A surface crowded with carboxylates is awkward to bind, because each acid that is covered gives up water and needs a polar partner in return. The site on this bacterial DUF86 domain-containing protein spreads such acids across helices and loops, with a few basic and nonpolar side chains among them. The binder is an antibody Fv. All structures and outcomes here are computed, and no affinity has been measured.

Target: MKRLEKALQILHQSGKIGLKELTGNDVLLSAVERNFQVAIECILDIGNHIIAEKGFESPDDNEDIIRILGDEGVLPPDFAGSIKGMAGFRNILVHGYTKVDYELLYDYLARRLNDLREFAGHISAYLDKEGYK

Starting design: VH: EVQLQESGPSLVKPSQTLSLTCSVTGDSITSNDWSWIRKFPGNKLEYMGYIYRNGDTKYHPSLKSRISITRDTSKNQYYLQLNSVTTEDTATYYCARSRGRYWGQGTSVTVSS VL: DIVLTQSPATLSVTPGDSVSLSCRASQSIGDHLHWYQQKSHESPRLLIKYADELLSGIPSRFSGSGSGTDFTLSINSVETEDFGMYFCQQLVYGQRTFGGGTKLEIK

The two are predicted to dock like this:
Amino acid sequence: MKRLEKALQILHQSGKIGLKELTGNDVLLSAVERNFQVAIECILDIGNHIIAEKGFESPDDNEDIIRILGDEGVLPPDFAGSIKGMAGFRNILVHGYTKVDYELLYDYLARRLNDLREFAGHISAYLDKEGYK
Amino acid sequence: EVQLQESGPSLVKPSQTLSLTCSVTGDSITSNDWSWIRKFPGNKLEYMGYIYRNGDTKYHPSLKSRISITRDTSKNQYYLQLNSVTTEDTATYYCARSRGRYWGQGTSVTVSS
Amino acid sequence: DIVLTQSPATLSVTPGDSVSLSCRASQSIGDHLHWYQQKSHESPRLLIKYADELLSGIPSRFSGSGSGTDFTLSINSVETEDFGMYFCQQLVYGQRTFGGGTKLEIK
């Protein structure tokens, strides 16, 4: 949780910088990409831990972690379905965009950040309900 | 590979307890979730309940007062008990791994006096 | 409880026809809908998991689509071995329910 919160904080500050500054700074783009990877790894680790503790069916792969969390009500099923494929992301494809496409890239990153925040919220609510600390 | 086989009586009298066994090979029953499903005359399927890897159970609300799912990890078997049966419990009973990839062949149970 | 309503109840077709079977959920279940086939005297067979993921060994003429409350199983160019019962199933919130089924039969 703390590692996830740190990654989300860095991503939030990056969102405040704006599109022009983001697209002109390769170091900033790399930091954003790395923090998304860290956040995704944290989410999968937390999900795997819940699955093991509750005795849910063992996942076959990382995408199954999200699916099982949706099946068992840790995540709402609509949300679990909407983040399908997030577990398989190796990196954020920031270098494939042209200058004209940067608005699409910014919107993509903002949507993924909101997904990560929502995940953290659902996990936190679940852990509180089940008495984990 | 993974195989499931139901066993138990084919005829049970009303008010008695139906007891079925599922024998599992090719997988450990402590590694997955295991289910009981039944198919009524008229081709309707009902998910009766399941047992998690840690031994916790969940049951269909309409069966909650009558159903028990248990296991014996040393025999790699899990069991269904359904109390106080009526003719409406006449069905083909299946054991299955919970997410539906592996099913037993099914066993037909008739509840009749 | 989440109710799955399948339609039509029976669908009569000639081999070679393309068909679509409908499953509607009483509330949103995301993509957590699964499709089974059951032929006479056989156990149910899982065809599609999570709305659109075809299982290994299932012919590519089967496909699934939908999310939320409305789901479709499609069979492109029905073959004689495809006749039988089709069920949708959902697993969410620890509720595991089946739809009422659609019988696919030869015309």

Numbering is sequential along each chain. H: and L: mark the heavy and light chains, and unprefixed residues belong to the target. Each swap is made in the reference, the best design so far.

The first trial, L:G30P, replaces a CDR-L1 glycine whose backbone hydrogen-bonds to Asp78. The swap renders the binder far less potent at binding the target, by prediction. No reliable pose emerges. Proline lacks an amide hydrogen and restricts the backbone, so it probably disturbs a loop geometry that depends on glycine.

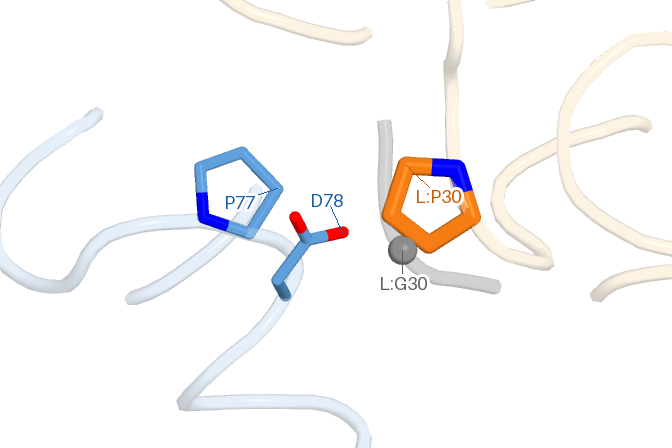
L:G30P near Pro77 and Asp78, with the old side chain gray, the new one orange and target residues blue. Here and below, any dashes link polar atoms that lie close in one sampled model; a bond that most other predictions lack is treated as absent in the text.

L:S28A removes a hydroxyl in the same loop that also hydrogen-bonds to Asp78. Predicted affinity after the swap is reduced. The complex cannot be modelled with confidence, but a methyl group offers the carboxylate nothing, which suggests that Asp78 needs a polar partner here.

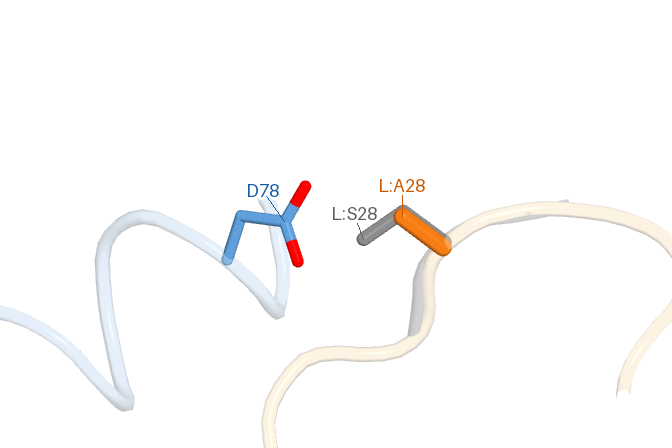
L:S28A beside Asp78.

Next comes H:S31N, at a CDR-H1 serine that only grazes Ser58. Modelled binding holds steady, and the starting design remains the reference. H:Asn31 hydrogen-bonds to Ser58 through its backbone, while small packing gains and losses elsewhere may cancel.

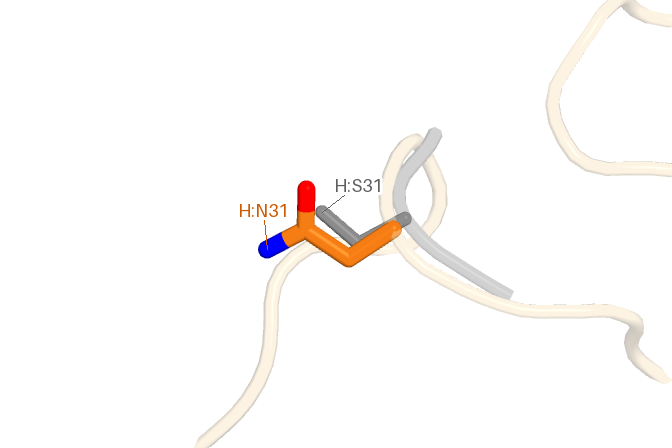
H:S31N, with no target residue close enough to be drawn.

L:L91R changes a CDR-L3 leucine in marginal contact with Asp71. It renders the binder more potent in the prediction and is carried forward. L:Arg91 forms salt bridges with Glu57 and Asp71, so the gain likely comes from placing a long, positive side chain within reach of acids that leucine could not satisfy.

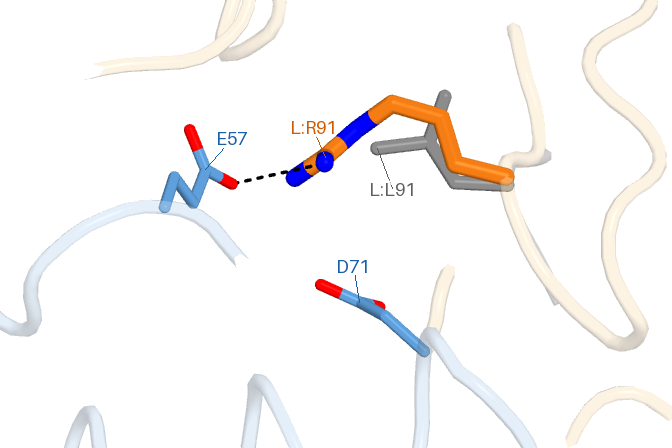
L:L91R with Glu57 and Asp71.

L:Y50R alters a CDR-L2 tyrosine that lies against Arg67 and hydrogen-bonds to Asp71. Computed affinity is greatly reduced. No trustworthy pose is found. Losing the phenol probably costs both contacts, and a positive charge beside Arg67 may add repulsion.

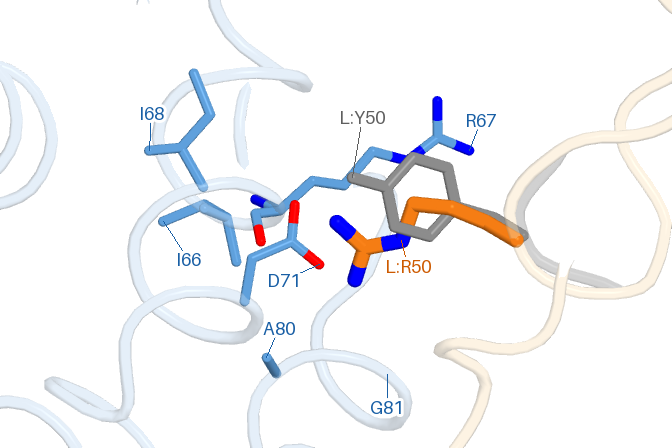
L:Y50R laid onto the earlier design's pose, with Arg67, Asp71 and neighbouring target residues.

L:Y50I exchanges the same tyrosine, partner to Arg67 and Asp71, for a branched hydrocarbon. Binding drops sharply in the model. The pose is again uncertain. Since isoleucine is neutral, repulsion cannot explain both results, and the missing ring and hydroxyl are the likelier common cause.

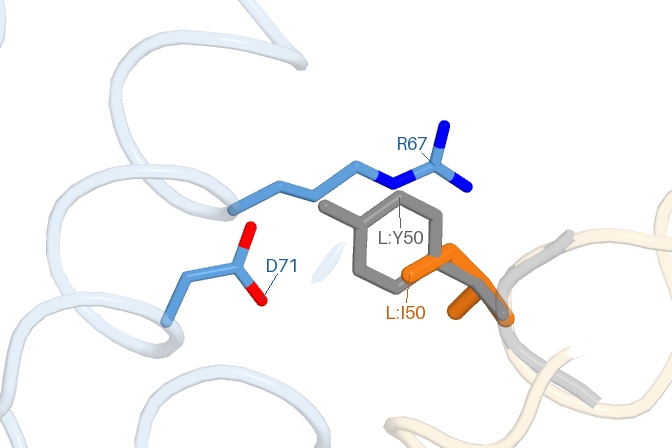
L:Y50I laid onto the earlier design's pose, with Arg67 and Asp71.

H:D33P replaces a CDR-H1 aspartate lying close to the like charges of Glu57 and Glu72. The swap is predicted to make the binder more potent, and it joins L:L91R in the reference. H:Pro33 rests against Phe56 and Glu57. Relief of repulsion and new packing may both contribute, and this trial cannot separate them.

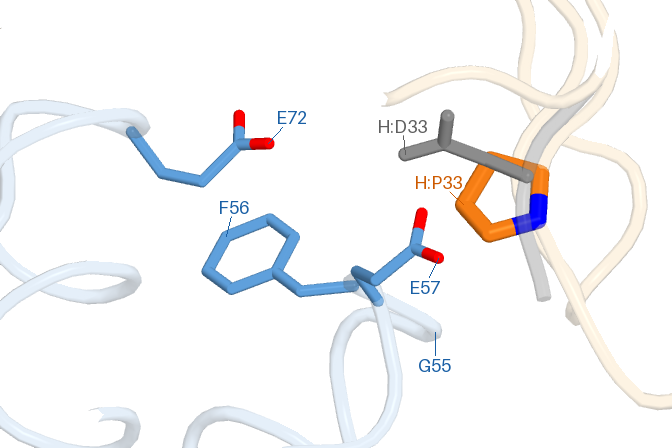
H:D33P among Gly55, Phe56, Glu57 and Glu72.

In CDR-H2, H:N54M changes an asparagine that hydrogen-bonds to the Lys54 backbone and sits against Gly55. Expected affinity is reduced. Methionine merely brushes Glu53, Lys54 and Gly55, and although H:Arg97 gains a salt bridge with Glu57, H:Tyr52 loses its contact with Gly55. This exposed target backbone seems to prefer a short hydrogen-bonding side chain.

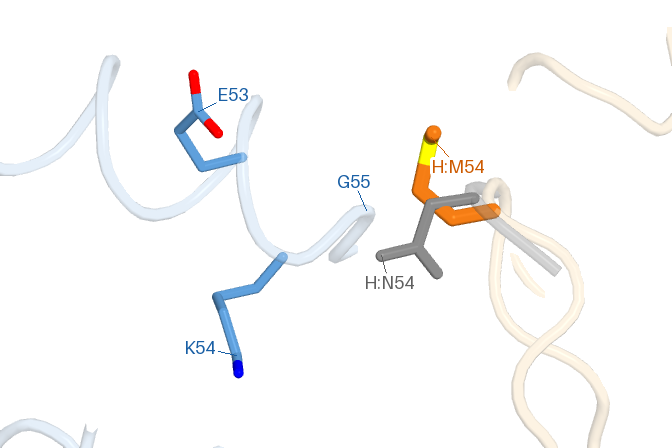
H:N54M beside Glu53, Lys54 and Gly55.

L:S28R returns to the serine that hydrogen-bonds to Asp78. Binding holds steady according to the model, and the swap is not kept. Arginine lies against Asp78 and forms a salt bridge with it. Taken with the alanine result, this suggests that a hydrogen-bond donor suffices and extra charge adds little.

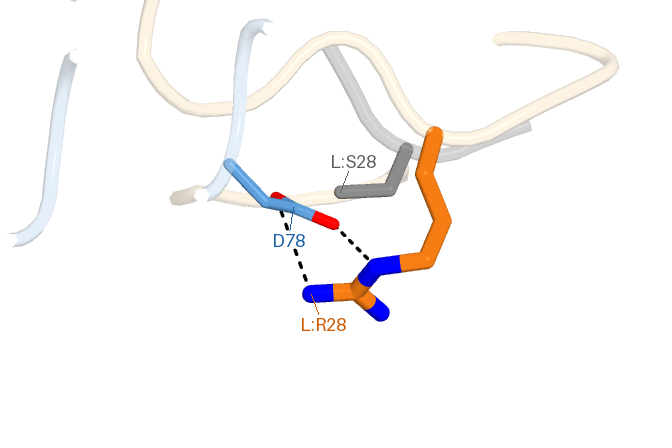
L:S28R beside Asp78.

H:R53Y replaces a CDR-H2 arginine that hydrogen-bonds to the Phe56 backbone and meets Gly55 through both packing and a backbone hydrogen bond. It renders the binder much less potent, as computed. Tyrosine retains only the packing, and its neighbours suffer too: H:Tyr52 loses packing on Gly55 and Glu72, and H:Asn54 its bond to Lys54. Despite new CDR-H3 contacts, the arginine appears necessary to seat CDR-H2.

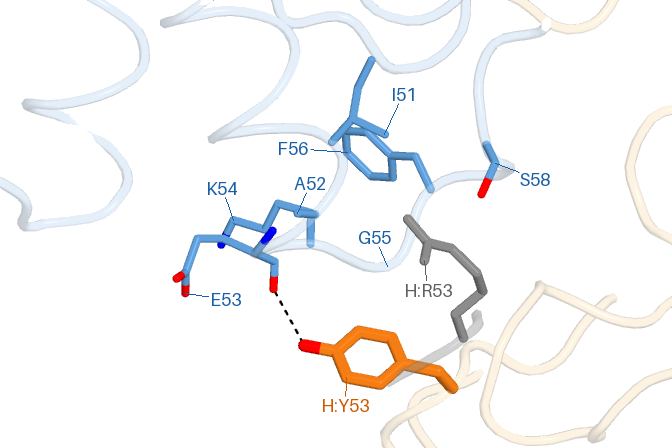
H:R53Y against the target stretch around Gly55 and Phe56.

L:G30K adds a long, basic side chain to the glycine whose backbone binds Asp78. Predicted affinity is greatly reduced. Lysine presses against Asp78 and Gly81 without forming a salt bridge, and the backbone hydrogen bond disappears. As with proline, a side chain here probably prevents the loop's close approach.

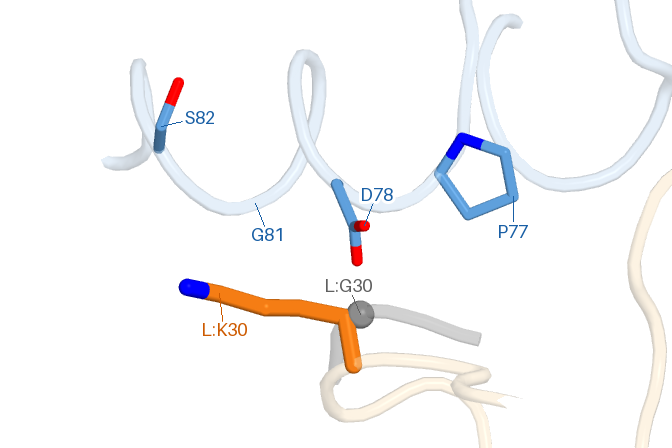
L:G30K with Pro77, Asp78, Gly81 and Ser82.

L:V92S changes a CDR-L3 valine that rests on Pro77. Modelled binding rises, and the swap enters the reference. Serine keeps that contact, while L:Arg91 now packs against Asp71, L:Gly94 gains a backbone-to-backbone hydrogen bond with Asp71, and H:Asn54 reaches the Glu53 backbone. The smaller residue may let the loop settle, although the last two bonds also appeared with L:G30K and cannot alone explain the gain.

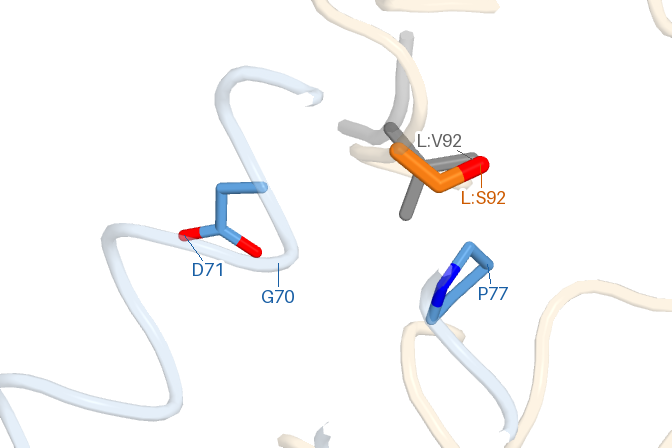
L:V92S near Gly70, Asp71 and Pro77.

L:Y93F removes the hydroxyl from the adjacent tyrosine, which also lies on Pro77. The binder is predicted to be neither more nor less potent, so tyrosine stays. Phenylalanine preserves the Pro77 contact, implying that the hydroxyl contributes little.

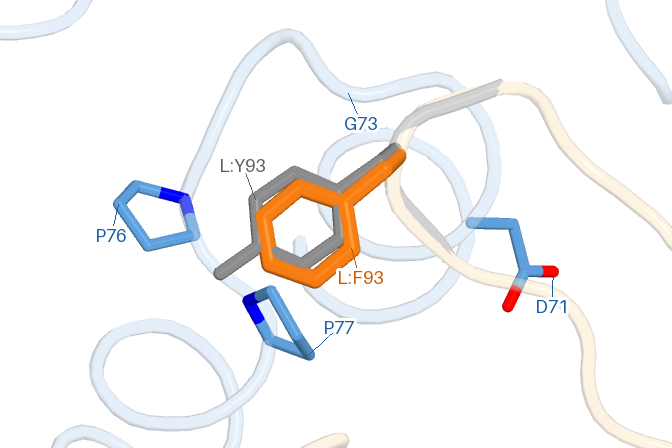
L:Y93F with Asp71, Gly73, Pro76 and Pro77.

H:Y52T shortens a CDR-H2 tyrosine that covers Gly55, Phe56 and Glu72 and hydrogen-bonds to the last. Computed affinity is unchanged, as is the reference. Threonine keeps only the Gly55 contact, and H:Asn54 loses its bond to Lys54, but H:Tyr50 takes over hydrogen bonding to Glu72. That may compensate, though the contacts do not explain why the lost packing costs so little.

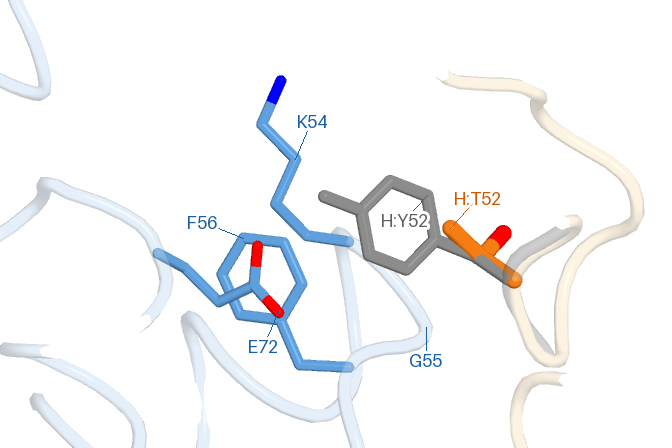
H:Y52T with Lys54, Gly55, Phe56 and Glu72.

L:H32Y enlarges a CDR-L1 histidine that touches Arg67, Gly70, Asp71 and Pro77 and hydrogen-bonds to Asp71. Predicted binding holds steady, and histidine is retained. Tyrosine covers the same residues plus Ala80 and hydrogen-bonds to the Arg67 backbone instead, while L:Asp31 gains a salt bridge with Arg67. One polar ring apparently substitutes for another.

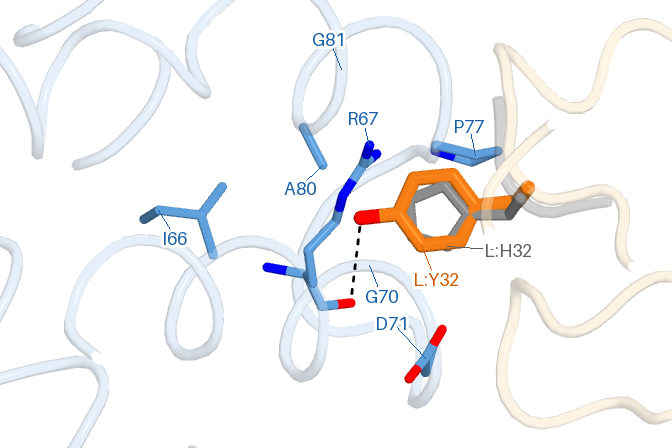
L:H32Y among Arg67, Gly70, Asp71, Pro77 and Ala80.

L:Y50D places an acid at the tyrosine that packs against Arg67 and hydrogen-bonds to Asp71. It renders the binder far less potent in the model. The pose shifts, aspartate makes no lasting target contact, and L:Arg91 loses its hold on Asp71. With basic, aliphatic and acidic replacements all faring poorly, the phenol's combination of reach, flat surface and hydroxyl seems to be what matters.

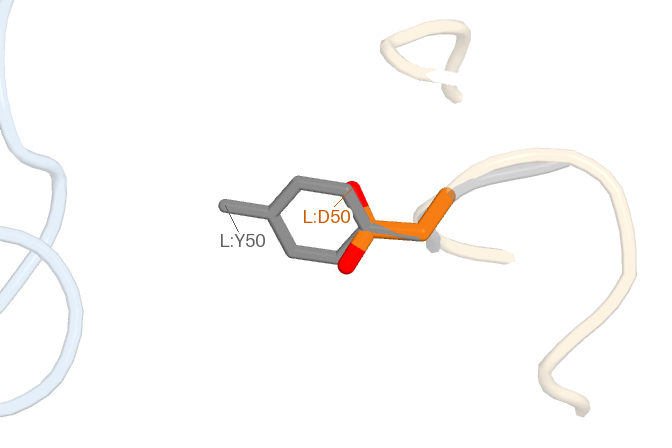
L:Y50D, with the old binder laid onto the new pose and no target residue close enough to be drawn.

The best design therefore combines H:D33P with L:L91R/V92S. Its interface is modelled with confidence, and its predicted binding is far better than that of the starting design.

Final design: VH: EVQLQESGPSLVKPSQTLSLTCSVTGDSITSNPWSWIRKFPGNKLEYMGYIYRNGDTKYHPSLKSRISITRDTSKNQYYLQLNSVTTEDTATYYCARSRGRYWGQGTSVTVSS VL: DIVLTQSPATLSVTPGDSVSLSCRASQSIGDHLHWYQQKSHESPRLLIKYADELLSGIPSRFSGSGSGTDFTLSINSVETEDFGMYFCQQRSYGQRTFGGGTKLEIK

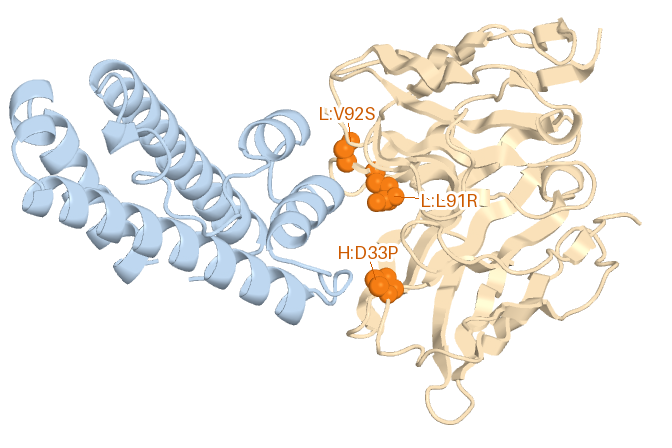
The final complex, with the target pale blue, the binder pale orange and the side chains that differ from the start as orange spheres.

For this target, the predictions favor surrounding Asp71 with complementary partners: arginine at L:91, a polar ring at L:32 and tyrosine at L:50, which also lies against Arg67. At Asp78 they favor glycine at L:30 and a donor such as serine or arginine at L:28. Along the target backbone from Glu53 to Phe56 they favor the hydrogen bonds of H:Arg53 and H:Asn54, with proline at H:33 against Phe56 and Glu57. Pro77 is served by a small serine at L:92 and either tyrosine or phenylalanine at L:93, while H:31 and H:52 show some tolerance. Salt bridges from H:Arg99, L:Asp31, L:Glu53 and L:Arg96 complete the modelled interface, but their importance is untested.

The predictions disfavor an acid facing Glu57 and Glu72, a side chain at L:30, loss of the phenol at L:50, and replacement of the donors at L:28, H:53 or H:54 by residues that cannot keep their hydrogen bonds. Even on this acidic surface, added positive charge is predicted to help only at L:91 among the positions tried, where it pairs with a previously underused neighbouring acid.